Client: What surface does this minibinder cover on its target, a VOC domain-containing protein from leotiomyceta?

Target: MTGSNNAPRINLVRIAHVFYSHQDITKAHEFLLDFGFQEVKRVGKDIYYRGTSSQPFVYCARHGKKDVFGGAAFVVESEADLVAAQELPGATEIYNLNHAPGGGRCVTFHDPVDGFPFHLVYGQTPYADEKAFPQLDFNFPTEKHRPGNETQRLQKGK

Starting binder: MLAAILLILELARKFQNMPNGKMSLQYIPTKEESILKFEFRTDGLEIKIYIIKDKDGNSKWKIKIN

Predicted starting complex, target first:
Amino acid sequence: MTGSNNAPRINLVRIAHVFYSHQDITKAHEFLLDFGFQEVKRVGKDIYYRGTSSQPFVYCARHGKKDVFGGAAFVVESEADLVAAQELPGATEIYNLNHAPGGGRCVTFHDPVDGFPFHLVYGQTPYADEKAFPQLDFNFPTEKHRPGNETQRLQKGK
Amino acid sequence: MLAAILLILELARKFQNMPNGKMSLQYIPTKEESILKFEFRTDGLEIKIYIIKDKDGNSKWKIKIN
Repeated sequence: MTGSNNAPRINLVRIAHVFYSHQDITKAHEFLLDFGFQEVKRVGKDIYYRGTSSQPFVYCARHGKKDVFGGAAFVVESEADLVAAQELPGATEIYNLNHAPGGGRCVTFHDPVDGFPFHLVYGQTPYADEKAFPQLDFNFPTEKHRPGNETQRLQKGK
Repeated sequence: MLAAILLILELARKFQNMPNGKMSLQYIPTKEESILKFEFRTDGLEIKIYIIKDKDGNSKWKIKIN
């Protein structure tokens, strides 16, 4: 390994999504709905949920043997960040997210402690082909309003 | 150790919405330690979270705030 002084810096834009394993998937499902998430896809033991944004999913609940954090994903700034991420020790090659909502490309690596996976993603398709919503008159902290619930493809910030 | 990851996620959630917020990660192997560094930066504030594993497999984490 040459030049540890020049380890690549990978630029992050935002959290993409998180993974959690749940022993009682039915209870987890009800909790996530009560929290305000919406189910968008099921694949095998995985249930994908979206929030209120255009992100294709923000939470993946996996039916497993115990309740454990399963990893976190970040959106990177550019495809070049994914290329650089392949140089991380133990990192995967760039692969496609074929079964996840929104698809996209990904590099996975594990934290150096005991292997929580971190995923770096780029190129996901926004949820439901949402165009920009029409602007709403949204007044922060007013007594007449609290945020709306967005359970459909159409979103109104409030 | 999970505490460090949860803190990183909370900081990312906050910084992704800040004006001029910047976030990055960097992996720094040394002879004695493997270090994963997350950096959160905006005007007048810089927070660094280090996740560290030494050669013996012991783990720790550190936070630096400027």

Consultant: It covers a largely hydrophobic patch of strands and loops, plus the target's N-terminal stretch. The binder has one helix and four strands. Its helix lies against the target's Ile15, Phe69 and Phe74, its first strand pairs with the target's Ile10 and Leu12, and its later strands reach the loop bearing Pro112 and Val113. All structures and outcomes here are computed predictions, not assay measurements.

Client: Call the best design so far the template. Does Q16L, in the helix, make it a weaker binder?

Consultant: Yes, it is predicted to be much weaker. The binder's Gln16 rests against the target's Arg14 and hydrogen-bonds to the backbone of Ile15. Leucine touches Val13 and Arg14 but cannot make that bond. Other contacts rearrange too, but the likely cost is leaving a target backbone group without its polar partner.

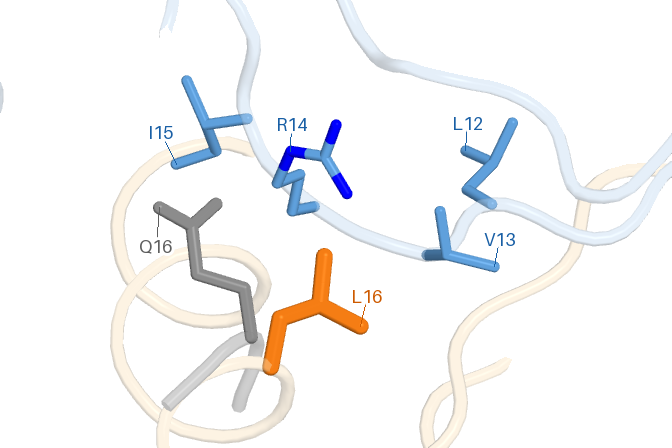
Q16L beside the target's Val13, Arg14 and Ile15, with the old side chain gray, the new one orange and target residues blue. The close-ups each come from a single predicted structure, whose polar contacts are dashed; the text counts only contacts that most of the models share.

Client: True or false: S59L, in the fourth strand, would outperform the template.

Consultant: False, it is expected to underperform. Serine and leucine both sit against the target's Val113, so the extra bulk finds no new partner, and the binder's Met1 loses its own contact with Val113. Leucine may crowd this spot.

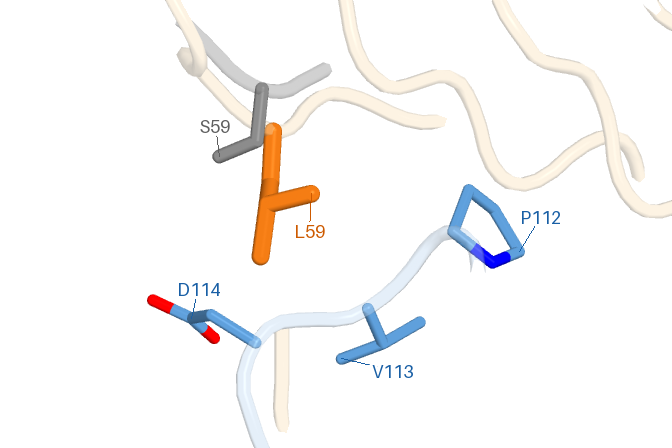
S59L with the target's Pro112, Val113 and Asp114.

Client: Is L2F, near the start of the helix, a gain, a loss or neutral for binding?

Consultant: Neutral, as modelled. Either side chain leans on the target's Phe69. A couple of contacts appear elsewhere, but the aromatic ring seems to offer nothing over leucine.

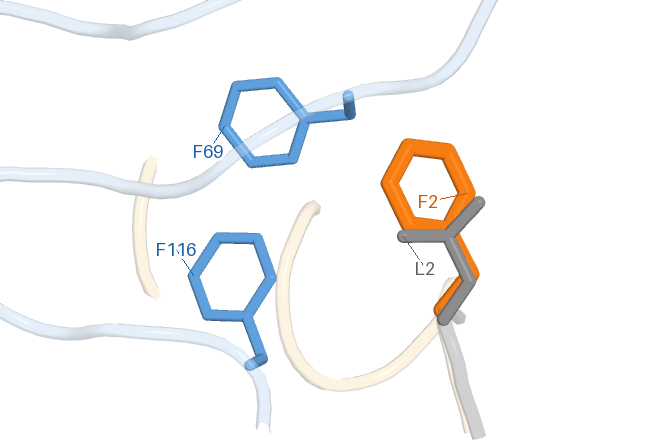
L2F with the target's Phe69 and Phe116.

Client: Does F38E, in the second strand, weaken or strengthen the grip?

Consultant: It weakens the predicted grip severely. The binder's Phe38 nestles among the target's Leu12, Phe74 and Phe118. With glutamate, no reliable bound arrangement emerges, so there are no new contacts to describe. Presumably this oily site cannot compensate for both losing the ring and stripping water from a charge.

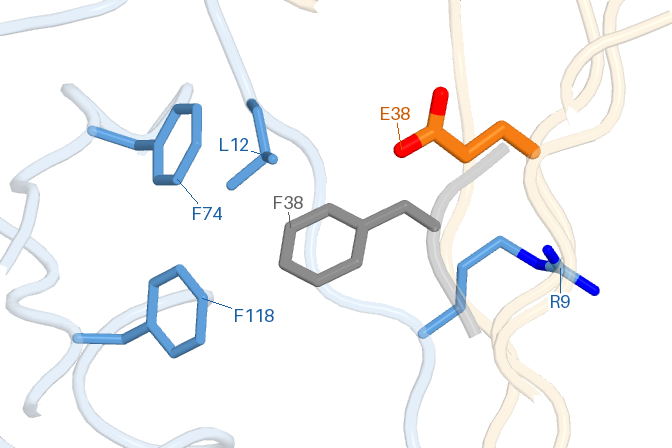
F38E laid onto the template's pose, with the target's Arg9, Leu12, Phe74 and Phe118.

Client: True or false: with I8W in the helix, the binder holds less tightly than the template.

Consultant: True, far less tightly by prediction. The binder's Ile8 only grazes the target's Phe74. Tryptophan reaches Ile15, but the whole binder shifts. Despite some new contacts, its Met1, Leu2 and Leu9 come away from the target's Val113, Phe69 and Phe74, respectively. The large ring probably pushes the helix out of its seat.

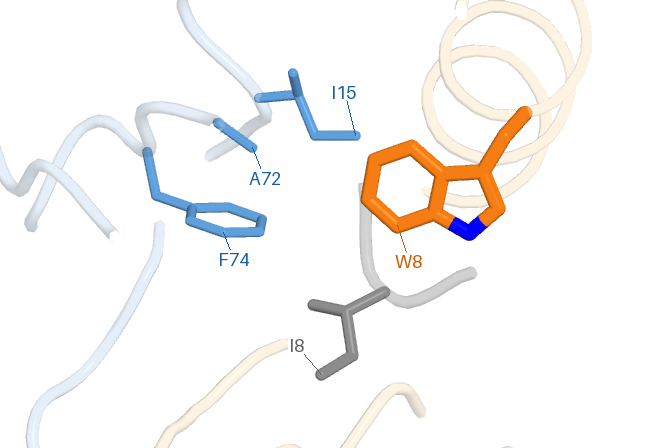
I8W, with the old binder laid onto the new pose, near the target's Ile15, Ala72 and Phe74.

Client: Would I52L, in the third strand, outcompete the template for the target?

Consultant: Plausibly not; the two look evenly matched in the predictions. Both isomers merely brush the target's Val113, so the branching of the side chain probably matters little here.

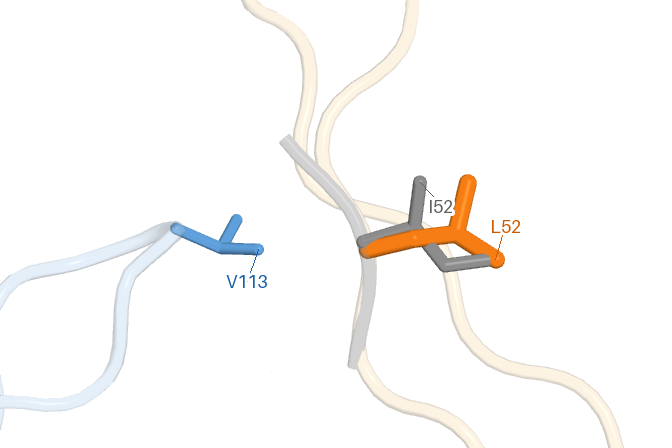
I52L with the target's Val113.

Client: Does L36K, in the second strand, make for a weaker binder?

Consultant: Yes, the predicted loss is large. The binder's Leu36 fits against the target's Phe109, Pro112 and Phe118, and the lysine design cannot be placed on the target with confidence. As at position 38, the likely trouble is a charge where the target offers hydrophobic side chains.

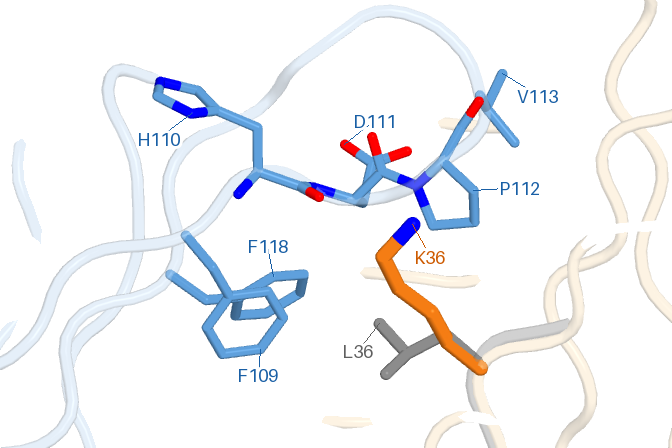
L36K laid onto the template's pose, with the target's Phe109, Asp111, Pro112 and Phe118.

Client: True or false: N20D, in the loop after the helix, would beat the template.

Consultant: False, they are predicted to tie. Neither asparagine nor aspartate keeps a lasting contact with the target, so the added negative charge apparently has little to attract or repel.

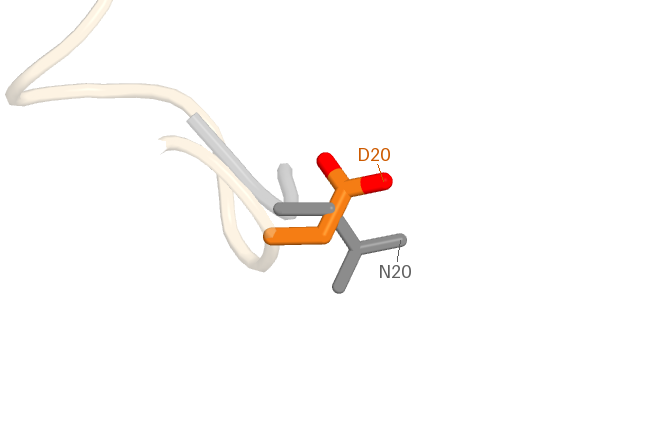
N20D, with no target residue close enough to be drawn.

Client: How would you label I63V, in the fourth strand: gain, loss or neutral?

Consultant: Neutral, by computation. Both isoleucine and valine stay clear of the target. Valine is one carbon smaller and also suits strands, so the binder's fold probably accommodates it.

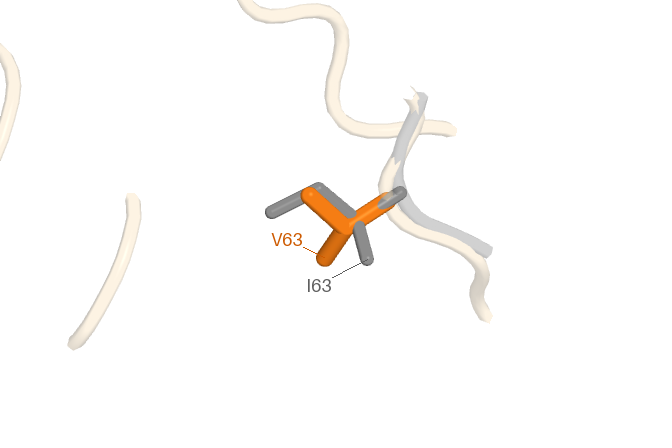
I63V, with no target residue near enough to appear.

Client: Does I5F, in the helix, loosen or tighten the hold?

Consultant: It loosens the modelled hold. The binder's Ile5 touches the target's Phe69, Phe116 and Phe118 together, whereas phenylalanine keeps only Phe118. An aromatic patch need not prefer an aromatic partner: the compact, branched side chain seems to fit between these rings better than a flat one.

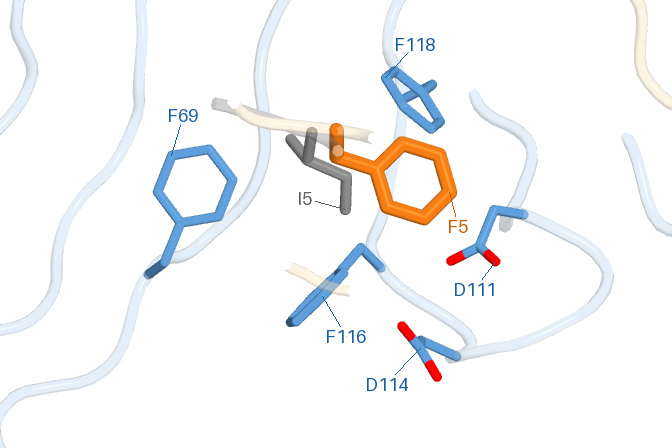
I5F with the target's Phe69, Phe116 and Phe118.

Client: True or false: K37E, in the second strand, binds less tightly than the template.

Consultant: False; it is predicted to bind more tightly. The binder's Lys37 puts a positive charge close to the target's Arg9. Glutamate replaces that repulsion with a salt bridge, alongside the one from the binder's Glu39. Unlike its neighbours at 36 and 38, this position faces a charged partner, which plausibly explains the benefit. K37E joins the template.

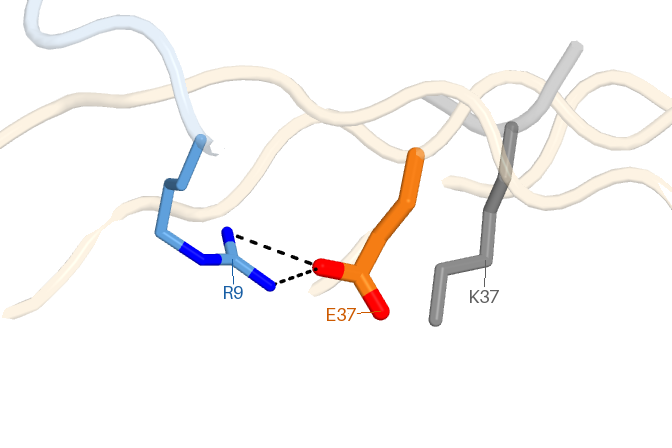
K37E with the target's Arg9.

Client: Would S24A, in the first strand, outcompete this new template?

Consultant: Probably not, as their predicted binding is about equal. Alanine still touches the target's Arg9 but loses serine's hydrogen bond to it. The binder's Gln26 also loses a hydrogen bond to Arg9, and Glu37 its salt bridge. The contacts don't explain the tie, though it suggests that removing the repulsion at 37 may matter more than forming the bridge. Ser24 stays.

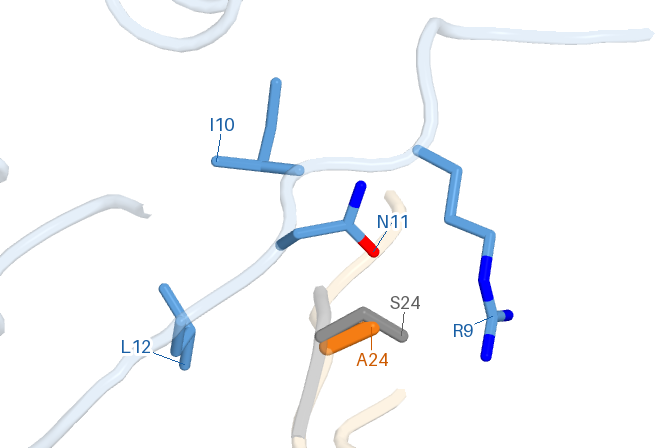
S24A with the target's Arg9, Ile10, Asn11 and Leu12.

Client: Does M1G, at the binder's N-terminus, make it a weaker binder?

Consultant: Not weaker; stronger, in fact, by prediction. Methionine lies against the target's Val113 and Asp114, which glycine hardly reaches. Meanwhile, the binder's Leu2 gains contact with the target's Phe116, and its Tyr27 with Leu88 and Phe109. Removing the side chain may let the binder settle better. The template now carries M1G and K37E.

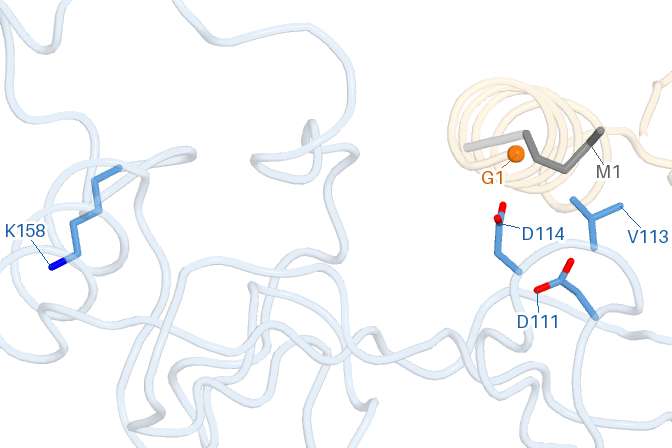
M1G with the target's Asp111, Val113 and Asp114.

Client: True or false: Q16F, in the helix, would outperform the template.

Consultant: False, it is expected to fall far behind. Phenylalanine spreads over the target's Leu12, Val13 and Arg14 but gives up glutamine's hydrogen bond to the Ile15 backbone. The binder's Phe38 also parts from the target's Leu12 and Phe74. Since leucine fares badly here too, extra hydrophobic contact seems a poor substitute for that bond.

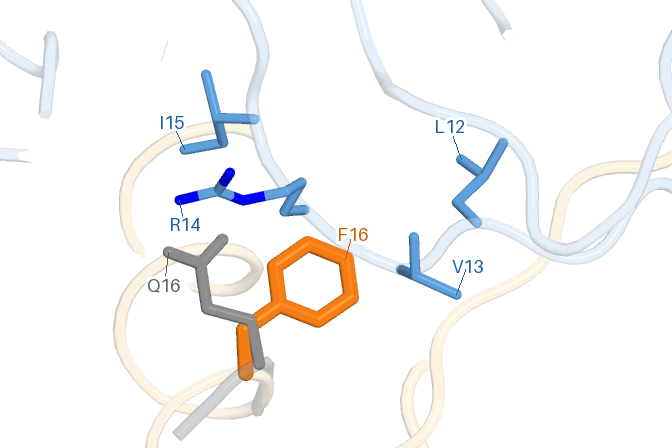
Q16F with the target's Leu12, Val13, Arg14 and Ile15.

Client: Gain, loss or neutral for S59A, in the fourth strand?

Consultant: The prediction is neutral. Alanine keeps serine's contact with the target's Val113. Taken with the loss for leucine, this suggests that small size matters here and the hydroxyl is dispensable. The template keeps serine.

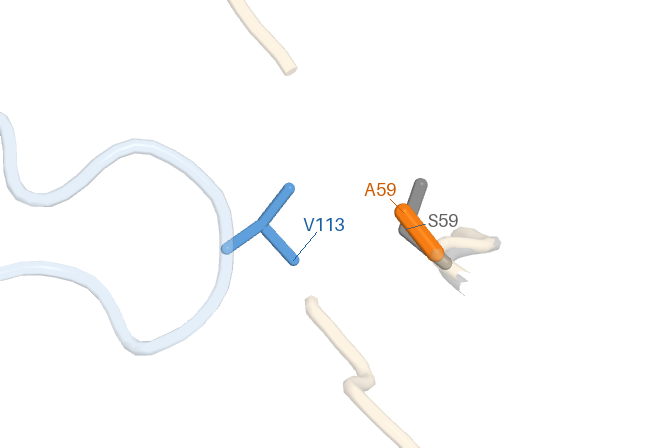
S59A with the target's Val113.

Client: Does P29V, in the first strand, weaken or strengthen the grip?

Consultant: It strengthens the predicted grip. The binder's Pro29 scarcely meets the target's Ala7, and proline has no backbone NH to donate. Valine has one, and favors strands. It forms a backbone hydrogen bond with the target's Gly3 and rests on Pro89. The binder's Gln26 gains contact with Ala7, while its Tyr27 leaves Leu88. Longer pairing with the target's N-terminal stretch is the likely benefit, and P29V is kept.

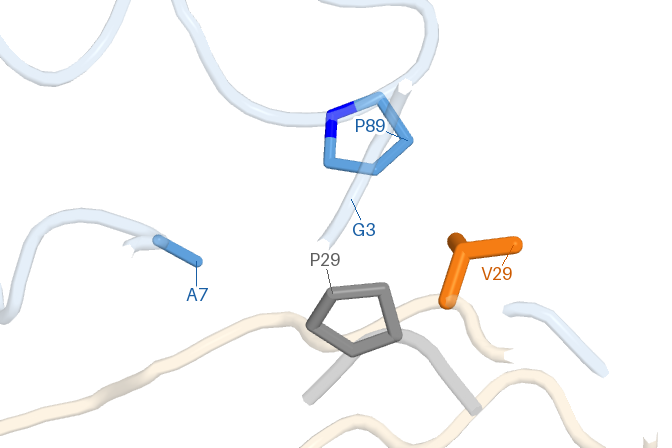
P29V with the target's Gly3, Ala7 and Pro89.

Client: Which design is best overall?

Consultant: M1G/P29V/K37E, which is predicted to bind far better than the starting design, with a confidently modelled interface.

Final binder: GLAAILLILELARKFQNMPNGKMSLQYIVTKEESILEFEFRTDGLEIKIYIIKDKDGNSKWKIKIN

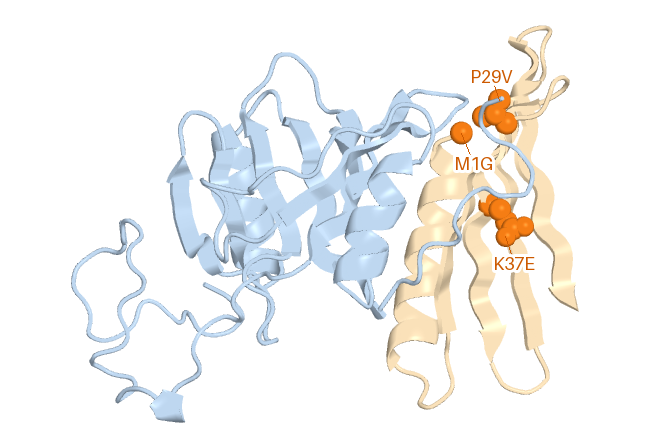
The final complex, with the target pale blue, the binder pale orange and the side chains that differ from the start as orange spheres.

Client: What does this target want from a binder?

Consultant: The predictions favor a well-fitted hydrophobic center: the binder's Leu36 and Phe38 against the target's Leu12, Phe74, Phe109, Pro112 and Phe118, and Ile5 among its Phe69, Phe116 and Phe118. Position 2 takes leucine or phenylalanine. The binder's Met23 and Leu25 supply backbone pairing, although no mutation tests them.

Around that center, the predictions favor glutamine at 16 for the target's Ile15 backbone, glutamate at 37 facing its Arg9, and a strand-forming residue with a free NH, such as valine, at 29. Glycine suits position 1, and serine or alanine suits 59. Positions 20, 24, 52 and 63 tolerate the modest mutations tried.

They argue against charges at 36 and 38, a positive charge beside the target's Arg9, hydrophobic replacements for the binder's Gln16, and added bulk at 5, 8 or 59.